Mutating a minibinder against a bacterial anti-sigma factor antagonist

The starting design is a 93-residue helical minibinder that rests mainly its first and fifth helices against a largely helical face of its target, a bacterial anti-sigma factor antagonist. All structures and binding effects here are computed predictions, not measurements.

Target sequence: MMEHTLEFEERQEGTVTVLMLKGSLDAATAPNLKRHSDVLSNASKSQLVVDLGGLTLIDSSGVGALVGLGKRVRSANGDLRFARPNGQPAEIFKLLRLDRAFEVFDTLDDAVKKFSARG

Starting binder sequence: SSEIREAAEAYFDGDIDEYEALVRLMRIFGMDPEEKGLSEEAFESGEPPEGFEELLEHLEEELSSEDDELAEVIRNIFRLLYRELEARRRRRQ

Co-folded model of the target and the binder:
Amino acid sequence: MMEHTLEFEERQEGTVTVLMLKGSLDAATAPNLKRHSDVLSNASKSQLVVDLGGLTLIDSSGVGALVGLGKRVRSANGDLRFARPNGQPAEIFKLLRLDRAFEVFDTLDDAVKKFSARG
Amino acid sequence: SSEIREAAEAYFDGDIDEYEALVRLMRIFGMDPEEKGLSEEAFESGEPPEGFEELLEHLEEELSSEDDELAEVIRNIFRLLYRELEARRRRRQ
């Protein structure tokens, strides 16, 4: 049986929190992301980058979870950005026009640096 | 369109799943989920309900006048869900 897995790692880059995703973000794993995001502190949500570099697959449930995270971050007066979509997830982000709702960066360094330059 | 946004936000927040979101959206547009063959069992088996394309047309019409980035995402997520269900159906044929 093939298992859908999602791993994530959180780290700090100065005042910016980086949440790195690895694996698949789909109906089977979206609840794990939602549970993790529910316990993020307001400080972590102030300047948050979701790094998609290790993400190999995303479906409609996965997009819903990311949009939900973005909504919760904005309700806490924070800012969510995405970095390094590639492969299938990049195609989905383009298809759904997620770049109209969120800032999306090709590199993690740019996503982090532009937060710091403003802030 | 506040009812549409409430259903979508409940879905984004993980309070309801795709099936329940479709049920709520159908009812908002006056579509009877039972008449369209929508049941939890049919949905889990990969059967897109009758009228899913009609539902997408309603969403497009109701949300097309809104210049809100979330409205575009709402429209597009359910289009993607439709494609996912269609792909599952084709694998069975």

On the binder's helix 1, Phe12 covers target Gly64 and Val67, Glu9 leans on target Lys71, and Asp13 forms salt bridges with target Lys71 and Arg72. From helix 2, Glu18 hydrogen-bonds to target Ser61. Helix 5 lays Val73, Ile77 and Leu80 along a hydrophobic strip that includes target Val63, Val67, Ile92, Leu96 and Leu98. Around that strip, binder Asn76 hydrogen-bonds to the backbone of target Leu96 and binder Glu84 to target Ser60, while binder Glu69 and Glu72 pair with target Arg74 and Arg100, respectively. Every mutation is made in the binder, on the best design so far, called the current lead.

1. Under E84T, predicted affinity for the target goes down. Binder Glu84, on helix 5, hydrogen-bonds to both the side chain and backbone of target Ser60, despite lying near the like charge of target Asp59. The shorter threonine keeps no lasting contact, and a new bond from binder Glu18 to target Ser60 does not compensate. The glutamate's bonds seem to be worth the repulsion, and the starting design remains the current lead.

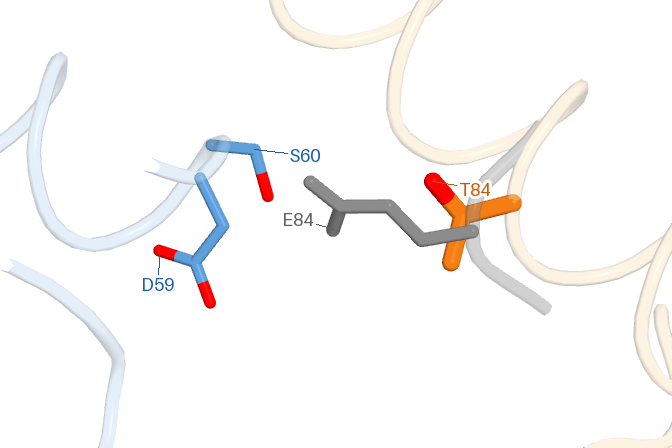
E84T beside target Asp59 and Ser60, with the old side chain in gray, the new one in orange and target residues in blue. In every panel, a dashed line is a polar contact in that particular model; the discussion ignores those that don't recur across predictions.

2. Consider Y11F, which is predicted to improve binding greatly. On helix 1, binder Tyr11 only grazes target Ser60 and Ser61, whereas phenylalanine settles against target Gly64. Glycine leaves the helix backbone exposed, and a ring without the polar hydroxyl plausibly fits there better. Binder Glu18 also gains hydrogen bonds to target Ser60 and the backbone of target Ser61. Y11F is carried forward.

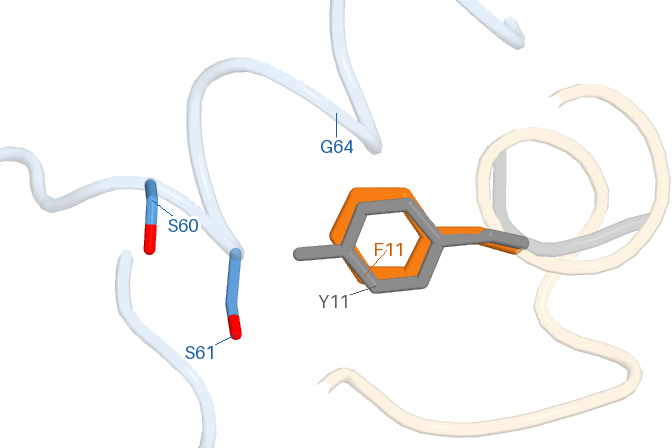
Y11F with target Ser60, Ser61 and Gly64.

3. Once F12M, E18P and L70M are introduced, the design is expected to bind far more weakly. Binder Met12 still covers target Gly64 and Val67 but loses the ring's contact with target Lys71. Binder Pro18 gives up the glutamate's hydrogen bonds to target Ser60 and Ser61, and may disturb helix 2. Either change could outweigh the closer fit of binder Met70 against target Val67. None is kept.

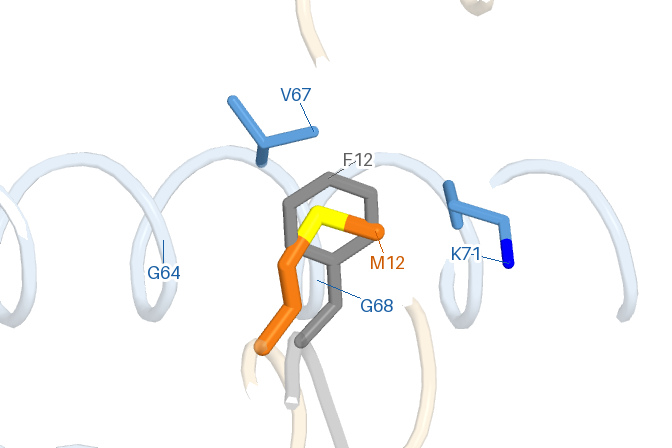
F12M with target Gly64, Val67, Gly68 and Lys71.

4. The F11Q, D13S and L80P variant falls far short of the current lead in modelled binding. It cannot be placed reliably on the target, so its contacts are unknown. Previously, binder Phe11 covered target Gly64, binder Asp13 was marginal, and binder Leu80 nestled against target Ser60, Ile92 and Leu96. Proline within helix 5 is a natural suspect because it interrupts backbone hydrogen bonding, but losing the aromatic ring could also matter.

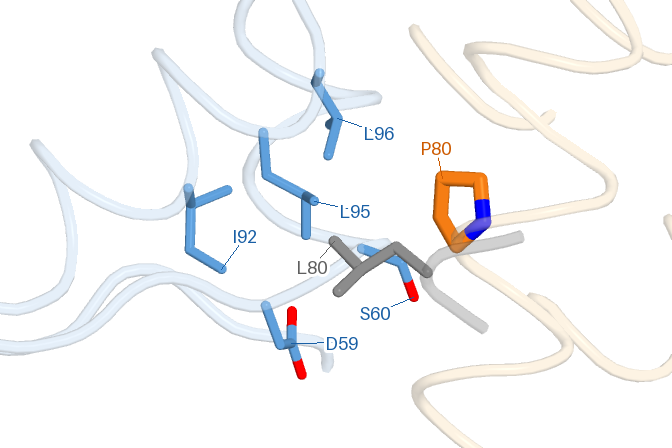
L80P, laid onto the earlier design's pose, with target Asp59, Ser60, Ile92, Leu95 and Leu96.

5. Under E18L, L70W and R88A, computed affinity goes up. Binder Leu18 trades hydrogen bonds to target Ser60 and Ser61 for packing against that same Ser60. Binder Leu70 had brushed target Val67, but neither Trp70 nor Ala88 holds a consistent contact in this model. Elsewhere, the backbone of binder Phe12 bonds to target Arg72 and binder Glu69 shifts from target Arg100 to Arg74, while binder Glu9 leaves target Lys71. The credit cannot be divided, and all three mutations enter the current lead.

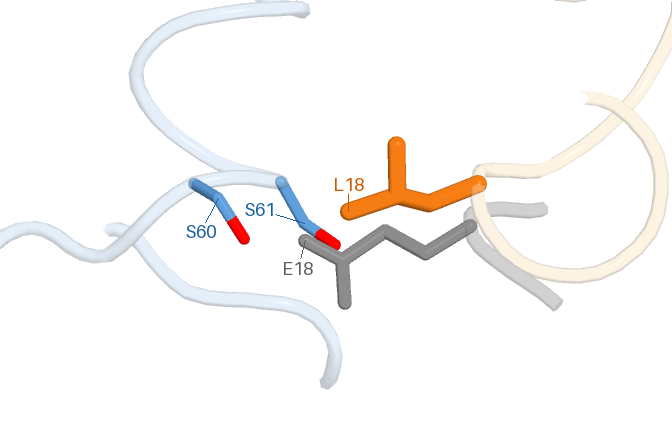
E18L with target Ser60 and Ser61.

6. Consider N76L, L81V and R83Q, which together are predicted to worsen binding sharply. Binder Leu76 touches target Leu96 and Arg97, but lacks the amide that let asparagine bond to the backbone of target Leu96. Binder positions 81 and 83 had little contact to lose, making that bond the likeliest explanation. Helix 1 also exchanges some of its Phe11 and Phe12 contacts for salt bridges. The current lead stands.

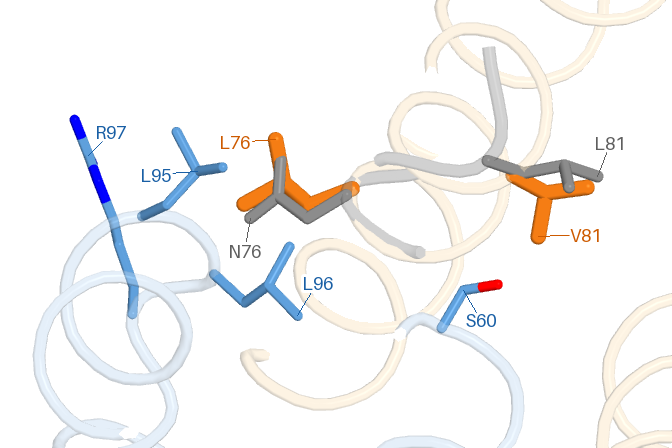
N76L and L81V with target Ser60, Leu95, Leu96 and Arg97.

7. Once W70L, I77A and R83Q are introduced, the design becomes a much weaker binder in the prediction. No dependable bound arrangement emerges. Of the replaced residues, binder Ile77 had the clearest contact, against target Val63. Shrinking it to alanine probably leaves a hollow in the hydrophobic interface, though the other mutations may contribute. All three are dropped.

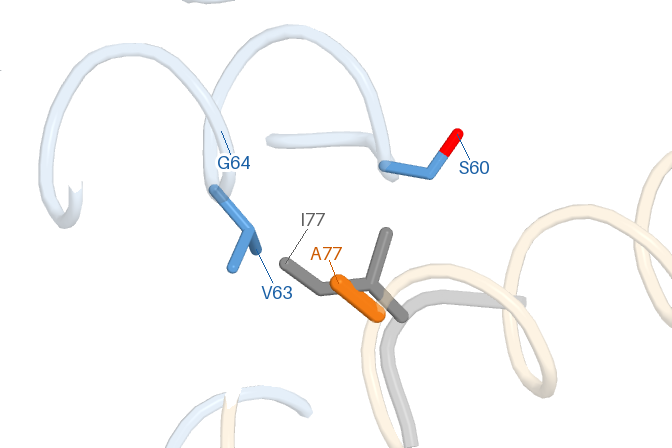
I77A with target Ser60, Val63 and Gly64.

8. The D13W, V73F and N76V variant's predicted binding underperforms the current lead by a wide margin. Binder Trp13 reaches target Gly68, and binder Phe73 keeps valine's partners, target Val67 and Leu98. Binder Val76, however, loses the backbone bond to target Leu96, and binder Phe11 and Phe12 again shed contacts. The missing bond may be responsible, or the added bulk may push helix 1 out of position.

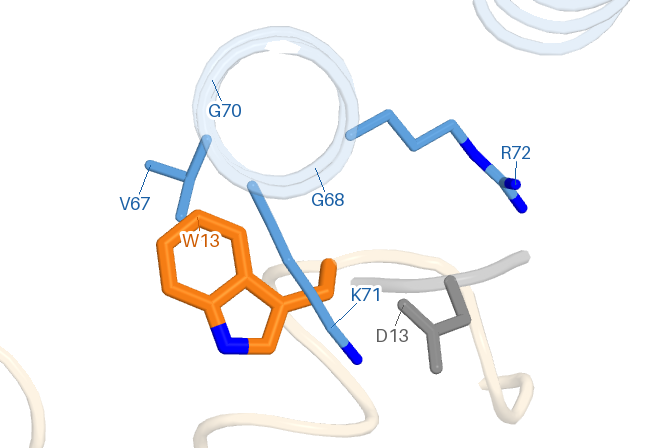
D13W with target Val67, Gly68, Gly70, Lys71 and Arg72.

9. Under V23A, predicted affinity holds steady. Neither valine nor alanine at this helix 2 position engages the target, so trimming the side chain appears to matter little to the interface. The current lead keeps Val23.

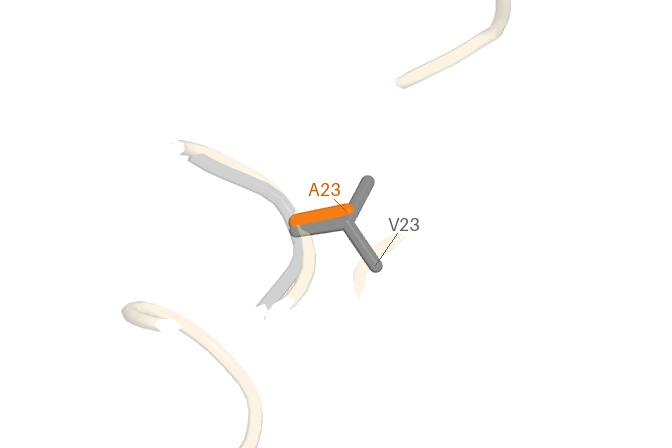
V23A, with no target residue close enough to draw.

10. Consider E44R, S45A and R75L, which together improve modelled binding. Binder positions 44 and 45 lie on helix 3 and position 75 on helix 5, and none holds on to the target before or after. A salt bridge between binder Glu72 and target Arg97 disappears. The contacts do not explain the gain, but all three mutations are carried forward.

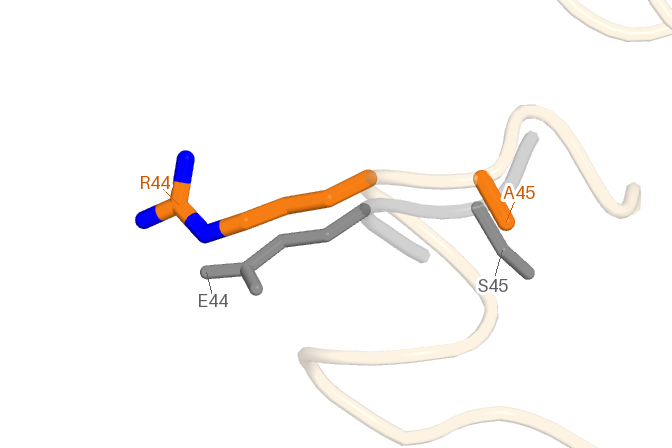
E44R and S45A, with no target residue near enough to show.

11. Once W70L, L81F and E84L are introduced, the binder is predicted to hold the target far less tightly. In the current lead's model, binder Trp70 now lies against target Val67, Lys71, Arg74, Ala101 and Phe102, of which the smaller leucine reaches only Lys71 and Phe102. Binder Leu84 forfeits the hydrogen bonds to target Ser60, and binder Phe81 finds no stable partner. The loss at position 84 echoes E84T, so the tryptophan's share is uncertain. The variant is discarded.

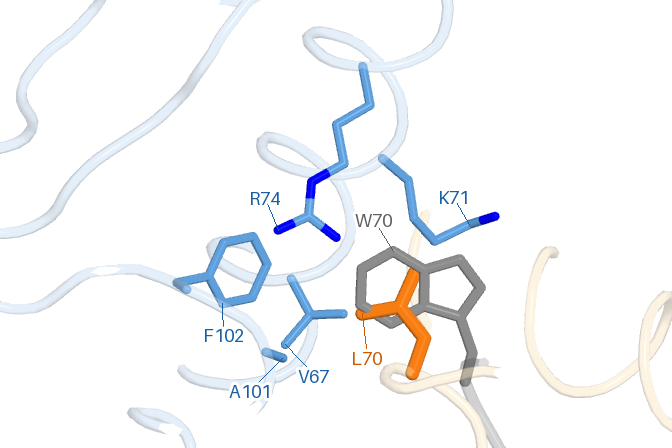
W70L with target Val67, Lys71, Arg74, Ala101 and Phe102.

12. The E3A, E9D and D15E variant's computed binding parallels that of the current lead. Binder Asp9 forms a salt bridge with target Lys71 that Glu9 was not making, while positions 3, on helix 1, and 15, in the following loop, stay uninvolved. Exposed ion pairs often add little because water already solvates both charges well. These mutations are not retained.

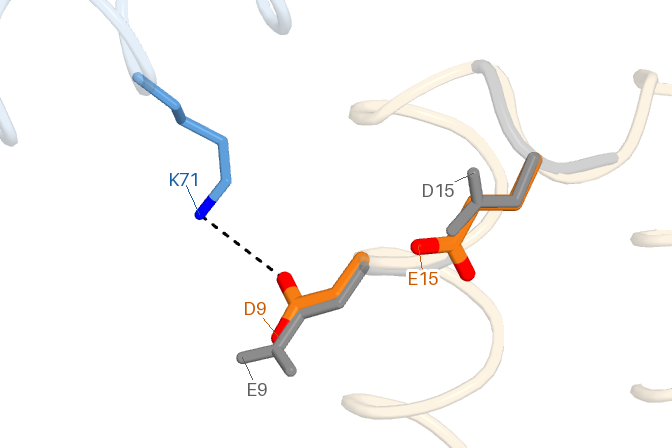
E9D and D15E with target Lys71.

13. Under D13E, V73I and R83A, expected affinity stays about level. Binder Glu13, like aspartate, only skims target Lys34 and Arg72. Binder Ile73 keeps target Val67 and adds Leu98, while binder Ala83 loses arginine's contact with target Leu95. The effects may each be small or may cancel, but Arg83 looks dispensable in this combination. The current lead is unchanged.

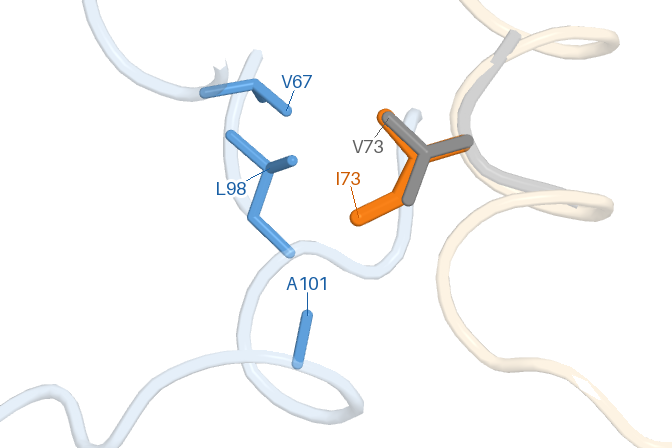
V73I with target Val67, Leu98 and Ala101.

14. Consider L85M, which is predicted to leave binding much as it is. Although it sits on helix 5 next to binder Glu84, position 85 makes no sustained target contact with either side chain. Binder Phe12 slips off target Gly64 at no evident cost. The current lead keeps Leu85.

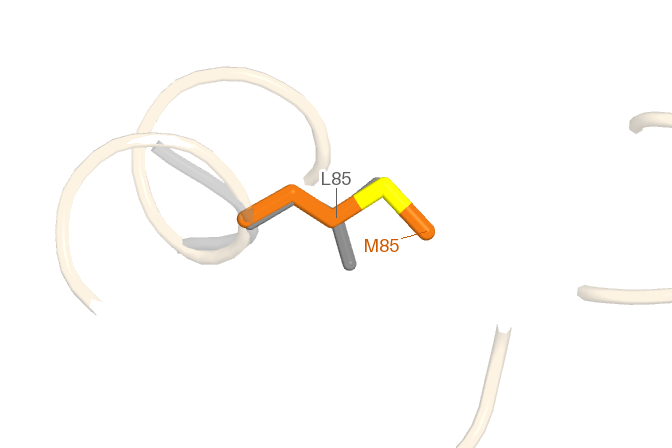
L85M, with no target residue within drawing distance.

15. Once F11A, N76I and E84D are introduced, modelled binding becomes far weaker. Binder Ala11 cannot reach target Gly64, binder Ile76 touches target Leu96 without bonding to its backbone, and binder Phe12 loses hold of target Gly68, Lys71 and Arg72. Binder Asp84 packs less than glutamate but preserves the hydrogen bonds to target Ser60, so suspicion falls more on the other two mutations. None is adopted.

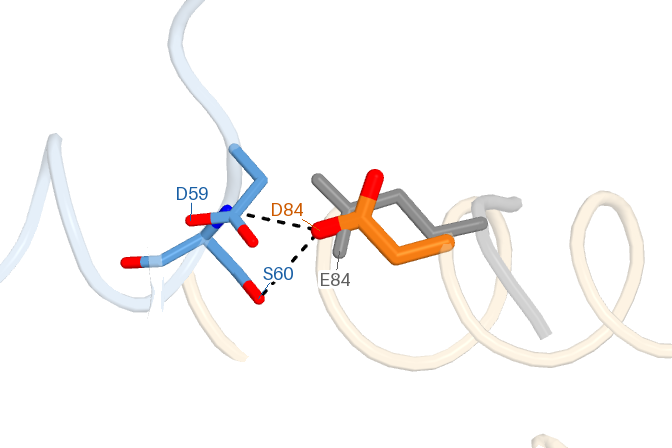
E84D with target Asp59 and Ser60.

16. The N76F, L80Q and L81H variant trails far behind the current lead in predicted binding. Its position on the target is too uncertain to read contacts from. By inference, phenylalanine cannot replace binder Asn76's hydrogen bond, and polar glutamine is a poor substitute for binder Leu80 against target Ile92 and Leu96. Binder Leu81 had only a glancing contact with target Ser60.

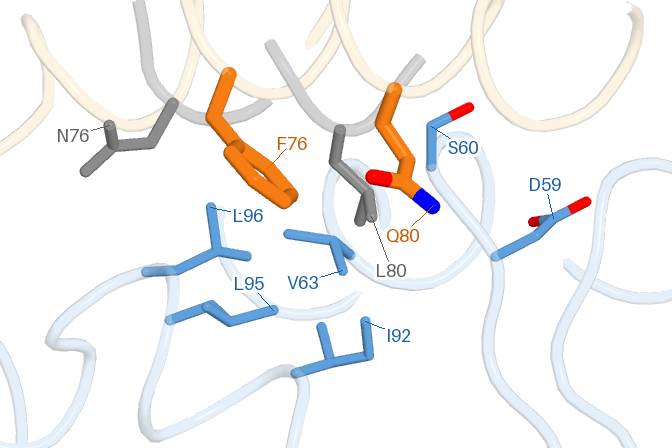
L80Q and N76F with target Asp59, Ser60, Val63, Ile92, Leu95 and Leu96.

17. Under E9D alone, predicted affinity is essentially unchanged. Binder Asp9 again pairs with target Lys71, where glutamate had no persistent contact. With the mutation now isolated, this salt bridge appears to bring little net benefit, and E9D is left out.

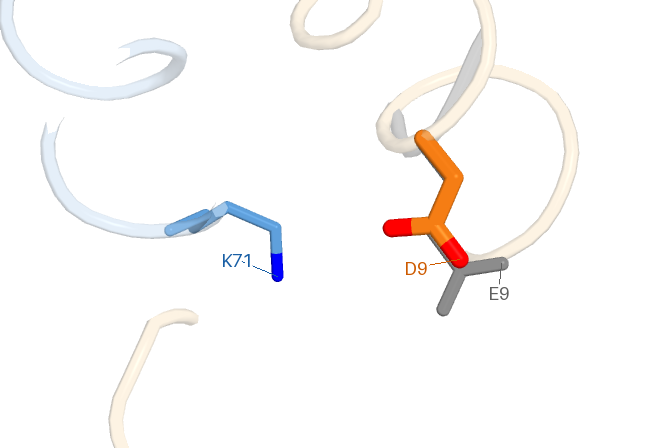
E9D with target Lys71.

The best design overall is variant 10, which carries Y11F, E18L, E44R, S45A, L70W, R75L and R88A. It is predicted to bind far better than the starting design, and its interface is modelled with confidence.

Final binder sequence: SSEIREAAEAFFDGDIDLYEALVRLMRIFGMDPEEKGLSEEAFRAGEPPEGFEELLEHLEEELSSEDDEWAEVILNIFRLLYRELEAARRRRQ

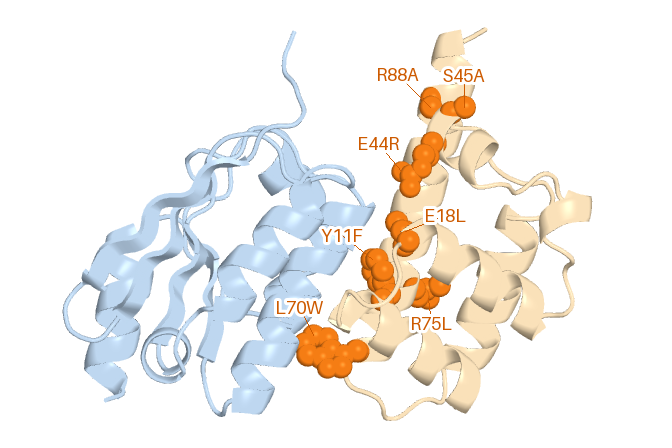
The whole final complex, with the target in pale blue, the binder in pale orange and side chains that differ from the start as orange spheres.

The predictions favor aromatic rings at binder positions 11 and 12, covering the target helix around Gly64, Val67 and Gly68. Phenylalanine in place of tyrosine at 11 is the only gain traced to a single mutation. On helix 5, they favor valine or isoleucine at 73, isoleucine at 77 and leucine at 80 against the target's hydrophobic strip. Binder Trp70 extends that packing toward target Phe102, and binder Leu18 rests on target Ser60. Apart from position 11, these preferences are inferred from mutations made in groups.

The predictions also favor two polar anchors: binder Asn76 for the backbone of target Leu96, and binder Glu84 for target Ser60. Every variant that replaces either is predicted to bind worse, although only position 84 is tested alone. An added salt bridge to target Lys71 seems to offer little. The changes to avoid, on this evidence, are swapping those anchors for hydrophobic groups, shrinking the central packing residues or making them polar, and putting proline into the helices that meet the target.